Scientist: A phenylalanine on one of the target's helices sits among other greasy side chains, where a nanobody loop reaches in. The target is a REX1-B-domain-containing DNA repair protein from Mucorales, or possibly one domain of it.

Its sequence is: MSNPVLKKLQQLQRAQETRIALYQEFEEAYQDYLKEKCPEEQYSSICKIVTEGFQEVSWEIQAIESDFRDTDRADLAQLVRRLQLAEKEKLNDASTVRIQIYTIESKKGDMDYDATVEEAKQKLQHTMAEIQEAWDDIRQEMAEQAYEE

The starting nanobody, numbered sequentially rather than by an antibody scheme, is: QVQLVESGGGLVQAGGSLRLSCAASGRPVSLYNVGWFRQAPGKEREIVGAITLPKDTTYYADSVRGRVTISRDYAQNTVYLQMNSLKPEDTAVYYCAARAFVIEPFSTDPEDYDYWGQGTQVTVSS

Predicted structure:
Amino acid sequence: MSNPVLKKLQQLQRAQETRIALYQEFEEAYQDYLKEKCPEEQYSSICKIVTEGFQEVSWEIQAIESDFRDTDRADLAQLVRRLQLAEKEKLNDASTVRIQIYTIESKKGDMDYDATVEEAKQKLQHTMAEIQEAWDDIRQEMAEQAYEE
Amino acid sequence: QVQLVESGGGLVQAGGSLRLSCAASGRPVSLYNVGWFRQAPGKEREIVGAITLPKDTTYYADSVRGRVTISRDYAQNTVYLQMNSLKPEDTAVYYCAARAFVIEPFSTDPEDYDYWGQGTQVTVSS
Repeated sequence: MSNPVLKKLQQLQRAQETRIALYQEFEEAYQDYLKEKCPEEQYSSICKIVTEGFQEVSWEIQAIESDFRDTDRADLAQLVRRLQLAEKEKLNDASTVRIQIYTIESKKGDMDYDATVEEAKQKLQHTMAEIQEAWDDIRQEMAEQAYEE
Repeated sequence: QVQLVESGGGLVQAGGSLRLSCAASGRPVSLYNVGWFRQAPGKEREIVGAITLPKDTTYYADSVRGRVTISRDYAQNTVYLQMNSLKPEDTAVYYCAARAFVIEPFSTDPEDYDYWGQGTQVTVSS
């Protein structure tokens, strides 16, 4: 029970795994809803559950960030903050892609949405690369902390 | 990034109708969940209704249910609030507000909306 920094980083990793699972659950529900395999009430219930899950994960990670800042590891707090900002941007980018694809497939409104969809996909890919870079840095810190045992 | 401008307010007799418009610019309105709010003098801003993504599902507050309709015009980049059977109690400044699509698209809380118009006055005389 010897490395509190490693334990916090492992907690952060578990929280991130939960966030990834929430994204996957929502994406499945969203596609079922669009294909009319999921009634409105069921979709709304899943959306509430996923939203509460995202809020809980966000609060947990904010507490980890505060703990690092309070224990003189502002470098790790900044890394967690960088991850959180990128994850917030990813949520918006993924939602933009989803809605634009639906609008095109339903033939609602703007015929020029193909160019807009491509732009949104490129932005999402950039944001996902930023998240990956943050996680590469986190995993390197976890490896360094594990050898200090 | 999206700018919202309301129009269509004015003075109307009780029992009358108005259609308010929320014109969007800078970004397509199709990217947003849009809420209509109102604020009477001395009162807090309250939801009137919303139109939510992806299927344009609508919600209406109990105080206006059956008397209002919200619709989205993708080609005009505009959201409308049609109000019928107006009462003096409907007198307020009406605002449209936009919230980027998130997992749970509906909210009655003004703090959940990121972009706001300047508002349009509706006055219902008896």

Colleague: Every structure and binding outcome here is computed, not measured. Each design makes substitutions in the template, the best nanobody so far.

Scientist: Do Ser30→Val and Leu31→His in CDR1, with Leu53→Gly in CDR2, reduce predicted affinity?

Colleague: Yes, sharply. In the template, Ser30 grazes the target, Leu31 rests against target Gln100, and Leu53 against target Ile99. Removing both leucines may cost hydrophobic contact, but no reliable pose emerges to confirm that.

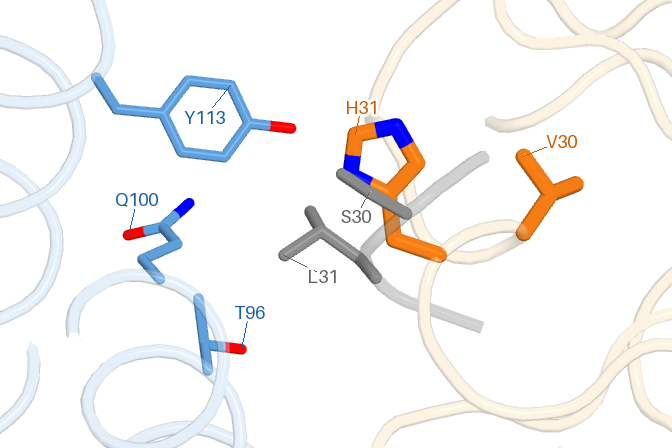
Leu31→His and Ser30→Val overlaid on the template's pose near Thr96, Gln100 and Tyr113, with old side chains gray, new ones orange and target residues blue. The close-ups each come from a single predicted structure, whose polar contacts are dashed; the description keeps to bonds found in a majority of the models.

Scientist: What happens if we go with Tyr32→Pro in CDR1 and Ile103→Met in CDR3?

Colleague: Predicted binding gets much weaker. Tyr32 has no consistent partner, but Ile103 nestles among the target's Phe26, Cys47, Val50, Phe54 and Leu91. Flexible methionine may fit differently, though this design's placement is too uncertain to tell.

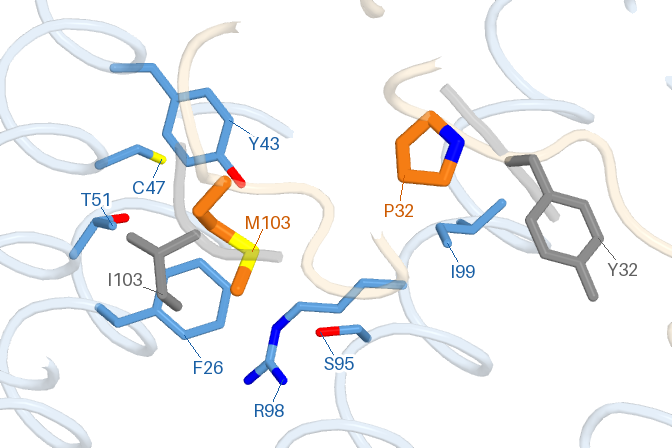
Ile103→Met and Tyr32→Pro, with target Phe26, Cys47, Thr51 and Ile99.

Scientist: How would Pro54→Ser and Thr57→Ala in CDR2, with Phe101→Trp in CDR3, change engagement?

Colleague: They greatly weaken modelled engagement, leaving no dependable pose. The template's Pro54 lies against target Tyr30, Tyr33, Leu34 and Tyr102, Phe101 meets target Ser95 and Ile99, and Thr57 is peripheral. Serine may suit the aromatic patch poorly, or tryptophan may be too bulky.

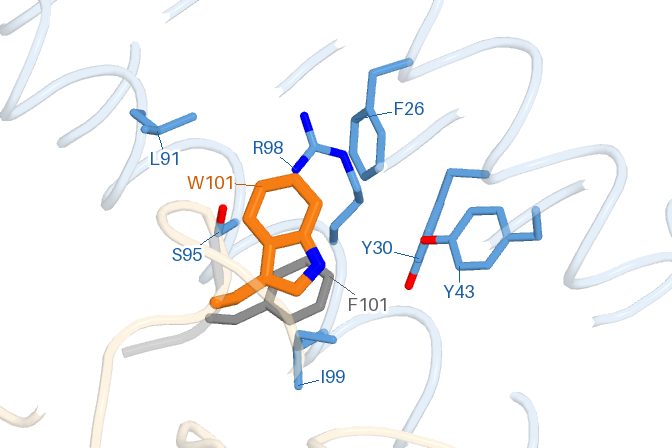
Phe101→Trp overlaid on the template's pose near target Leu91, Ser95 and Ile99.

Scientist: Will Phe101→Gln, Val102→Thr and Glu104→Trp let CDR3 engage more strongly?

Colleague: No, far less strongly, by prediction. Phe101 and Val102, both near target Ser95, turn polar, while a large ring replaces Glu104 beside target Lys48 and Thr51. Any of these could matter, and the new contacts are unresolved.

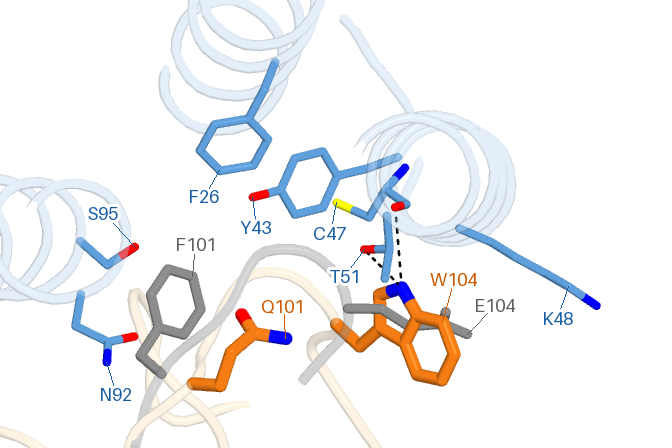
Glu104→Trp and Phe101→Gln, with target Lys48, Thr51 and Ser95.

Scientist: State how Leu31→Phe and Asp56→Asn, in CDR1 and CDR2, alter the interaction.

Colleague: The predicted interaction is greatly diminished. Phenylalanine adds bulk where Leu31 meets target Gln100, and asparagine removes a negative charge near target Lys108. Without a trustworthy pose, both explanations are guesses.

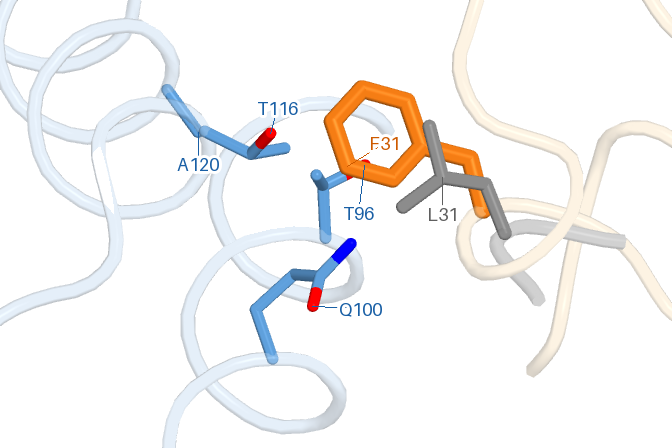
Leu31→Phe, with target Thr96, Gln100, Thr116 and Ala120.

Scientist: Do Ser30→Arg, Ile103→Leu and Glu104→Lys reduce affinity?

Colleague: Yes, predicted affinity falls, and the placement is again uncertain. Leucine reshapes the side chain in the target's Phe26 patch, arginine enlarges a marginal contact, and lysine may repel target Lys48. The starting nanobody remains the template.

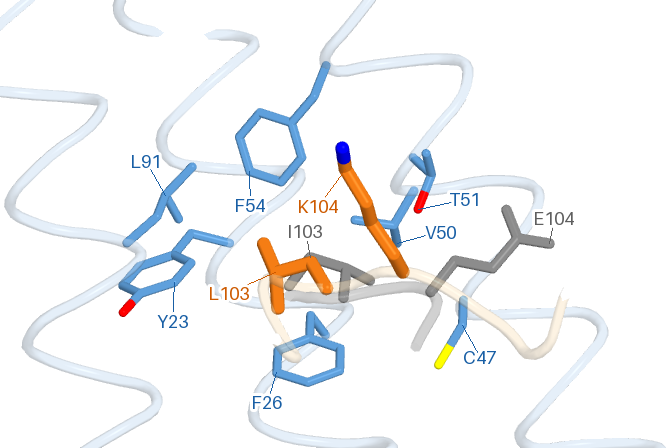
Ile103→Leu and Glu104→Lys, with target Phe26, Cys47, Thr51 and Phe54.

Scientist: What happens with Leu53→Ile and Phe101→His?

Colleague: Predicted binding is roughly unchanged, so the template stays. Ile53 keeps the contact with target Ile99. His101 gives up phenylalanine's packing and its backbone hydrogen bond to target Ser95, only brushing target Leu91. Gains elsewhere may compensate: binder Thr57 and Tyr59 engage target Glu40, and binder Val102 settles against Ser95.

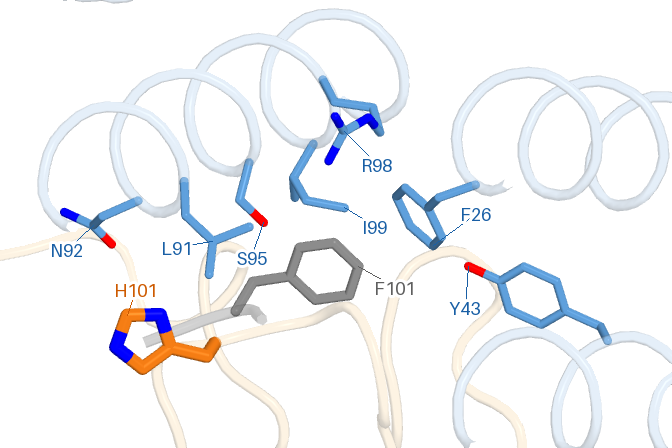
Phe101→His, with target Leu91, Ser95 and Ile99.

Scientist: How would Thr57→Ala and Phe101→Leu change engagement?

Colleague: They strengthen modelled engagement, and this becomes the template. Leu101 loses the backbone hydrogen bond but lies against target Ser95, Thr96 and Ile99, so a smaller hydrophobic side chain seems to suit that helix. Ala57 stays peripheral. Binder Tyr59 also hydrogen-bonds to target Glu40, and binder Pro105 meets target Cys47.

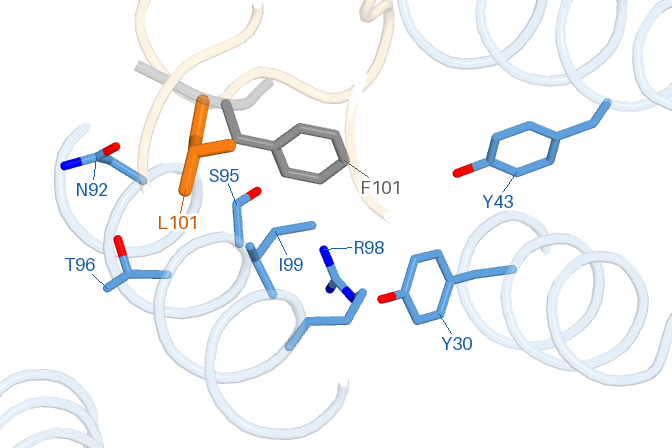
Phe101→Leu, with target Ser95, Thr96 and Ile99.

Scientist: Will Ile103→Met and Glu104→Gln let it engage more strongly?

Colleague: No, less strongly in the prediction. Met103 keeps target Phe26, Phe54 and Leu91 and reaches Tyr23, but leaves Cys47 and Val50. Neutral Gln104 keeps target Thr51 but loses Lys48. Either loss could contribute in this pose.

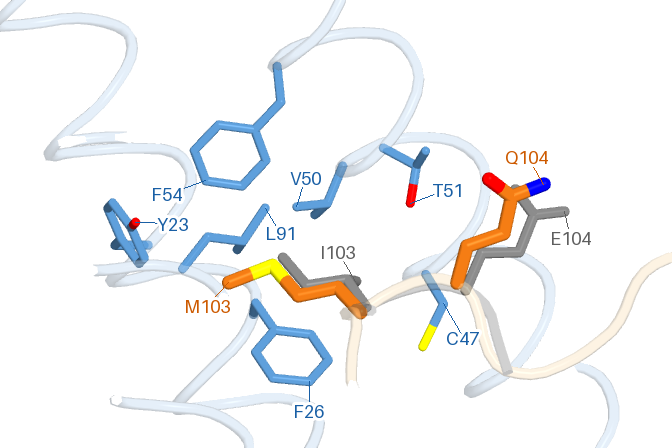
Ile103→Met and Glu104→Gln, with target Tyr23, Phe26, Thr51 and Phe54.

Scientist: State how Tyr32→Pro, Val102→Ile and Ile103→Met alter the interaction.

Colleague: The predicted interaction is greatly enhanced, giving a new template in a shifted pose. Where valine had no lasting contact, Ile102 fits against target Phe26, Tyr30, Ser95, Arg98 and Ile99, with a backbone hydrogen bond to Ser95. Pro32 reaches target Ile99. Met103 keeps only Phe26 from the old patch, but its backbone bonds to target Thr51. Binder Leu101 moves toward target Leu91.

Pro32 and Met103 fare badly in the starting nanobody, so they probably depend on Ile102, the Ala57 and Leu101 background, or both.

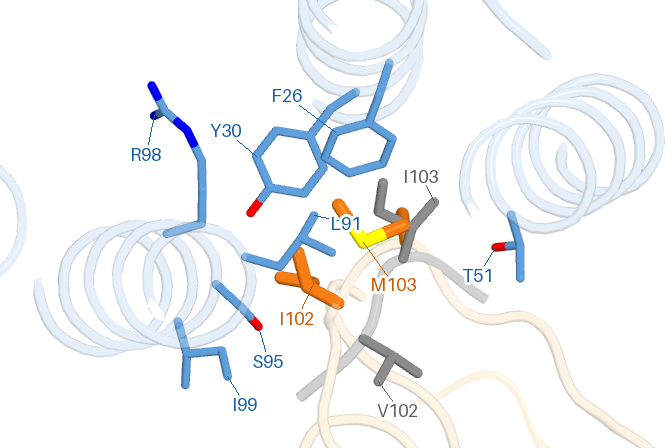
Ile103→Met and Val102→Ile, with target Phe26, Thr51, Ser95 and Ile99.

Scientist: Do Pro32→Asp, Asp56→Pro and Ala100→Pro, one in each CDR, reduce affinity?

Colleague: Yes, the predicted drop is large, with no credible pose. Aspartate puts charge where Pro32 touches target Ile99, and Pro56 cannot make the template's salt bridge to target Lys108. Ala100 hardly touches the target, though proline there might distort CDR3.

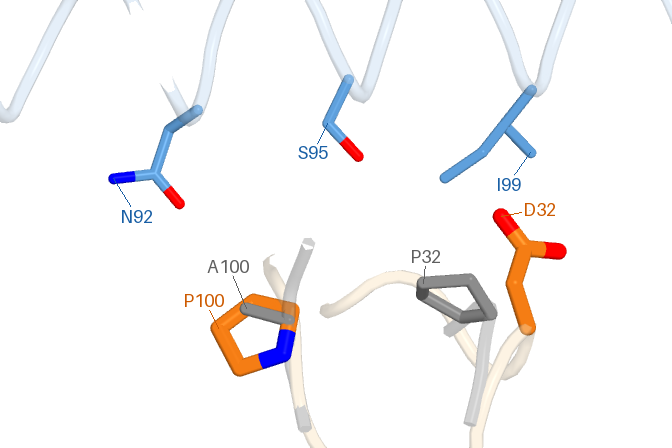
Pro32→Asp and Ala100→Pro overlaid on the template's pose near target Asn92, Ser95 and Ile99.

Scientist: What happens if we go with Tyr59→His in CDR2, plus Ala100→Ile and Glu104→Gln?

Colleague: Predicted binding improves, and all three enter the template. His59 hydrogen-bonds to target Glu40, which Tyr59 no longer does in the shifted pose. Ile100 and Gln104 remain marginal, so that bond is a plausible but unisolated cause. The gain comes despite binder Leu53 leaving target Ile99 and binder Ile102 leaving target Tyr30.

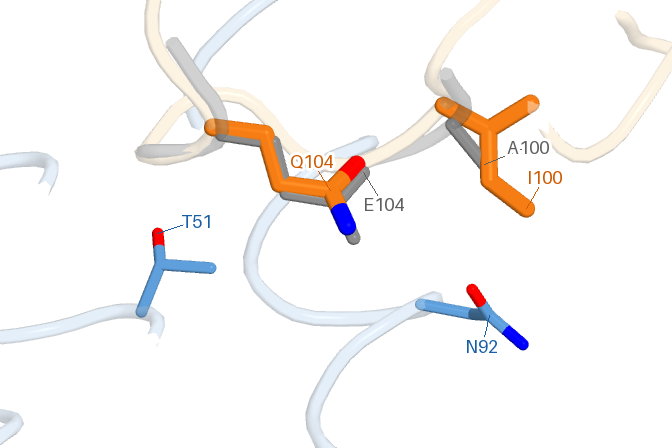
Ala100→Ile and Glu104→Gln, with target Thr51 and Asn92.

Scientist: How would Pro32→Phe, Leu53→Val and Leu101→Val change engagement?

Colleague: They weaken modelled engagement severely. Phe32 loses proline's contact with target Ile99, and Val101, perhaps too short, loses target Leu91 and Asn92. Val53 trades target Tyr102 for Ile99. Other contacts rearrange, and a new salt bridge from binder Lys55 to target Glu36 apparently cannot compensate.

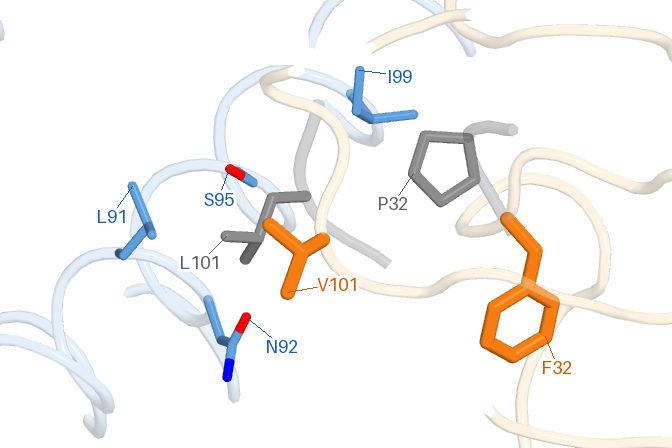
Leu101→Val and Pro32→Phe, with target Leu91, Asn92 and Ile99.

Scientist: Will Arg27→Leu and Pro28→Thr in CDR1 let it engage more strongly?

Colleague: No, about as strongly by prediction, so neither is kept. Leu27 drops arginine's hydrogen bond to target Thr96, and Thr28 stays at the fringe. Binder Ile102 and Met103 pick up target Tyr30 and Phe54, respectively, perhaps offsetting that.

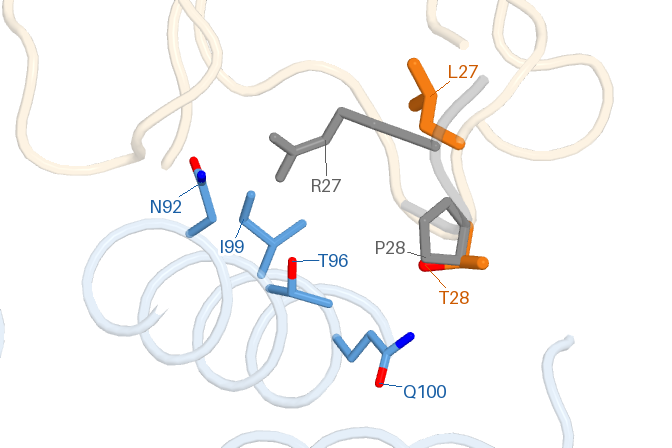
Pro28→Thr and Arg27→Leu, with target Thr96 and Gln100.

Scientist: State how Lys55→Leu and Ala57→Pro in CDR2, with Arg99→Tyr in CDR3, alter the interaction.

Colleague: The predicted interaction is much diminished, and the pose is unreliable. Lys55 lies along target Tyr33 and Leu34 and hydrogen-bonds to Tyr33's backbone, which leucine's side chain cannot do. Ala57 and Arg99 make only glancing contacts, but replacing them could disturb their loops.

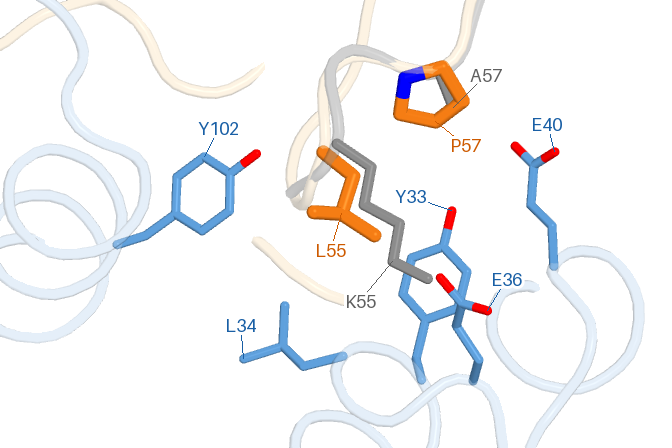
Lys55→Leu and Ala57→Pro overlaid on the template's pose near target Tyr33, Leu34 and Glu40.

Scientist: Which design is best overall?

Colleague: The template carrying Tyr32→Pro, Thr57→Ala, Tyr59→His, Ala100→Ile, Phe101→Leu, Val102→Ile, Ile103→Met and Glu104→Gln. It is predicted to bind far better than the start, with a confidently modelled interface.

Its sequence is: QVQLVESGGGLVQAGGSLRLSCAASGRPVSLPNVGWFRQAPGKEREIVGAITLPKDATHYADSVRGRVTISRDYAQNTVYLQMNSLKPEDTAVYYCAARILIMQPFSTDPEDYDYWGQGTQVTVSS

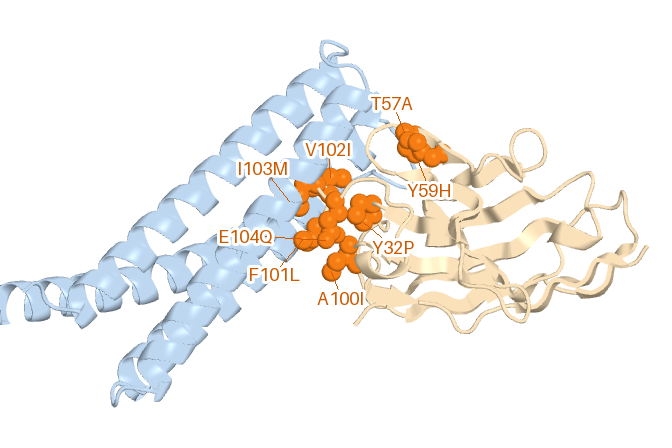
The final complex, target pale blue and binder pale orange, with side chains that differ from the start as orange spheres.

Scientist: What does this target want from a binder?

Colleague: The predictions favor a hydrophobic CDR3: Leu101 against target Leu91 and Asn92, Ile102 between target Phe26 and the Ser95 to Ile99 helix, and Met103 on Phe26, with backbone hydrogen bonds to target Ser95 and Thr51. Alongside these, they favor compact Pro32 on target Ile99.

In CDR2, they favor Pro54 against the target's tyrosine-rich patch and matched polar partners around it: Lys55 for target Tyr33's backbone, acidic Asp56 for target Lys108, and His59 for target Glu40.

They disfavor designs that strip those CDR2 side chains, shrink Leu53, or combine bulk or charge at binder position 32 with other changes. Since substitutions come in groups, these preferences are inferred, and context matters: Met103 appears in both weaker and stronger predicted binders.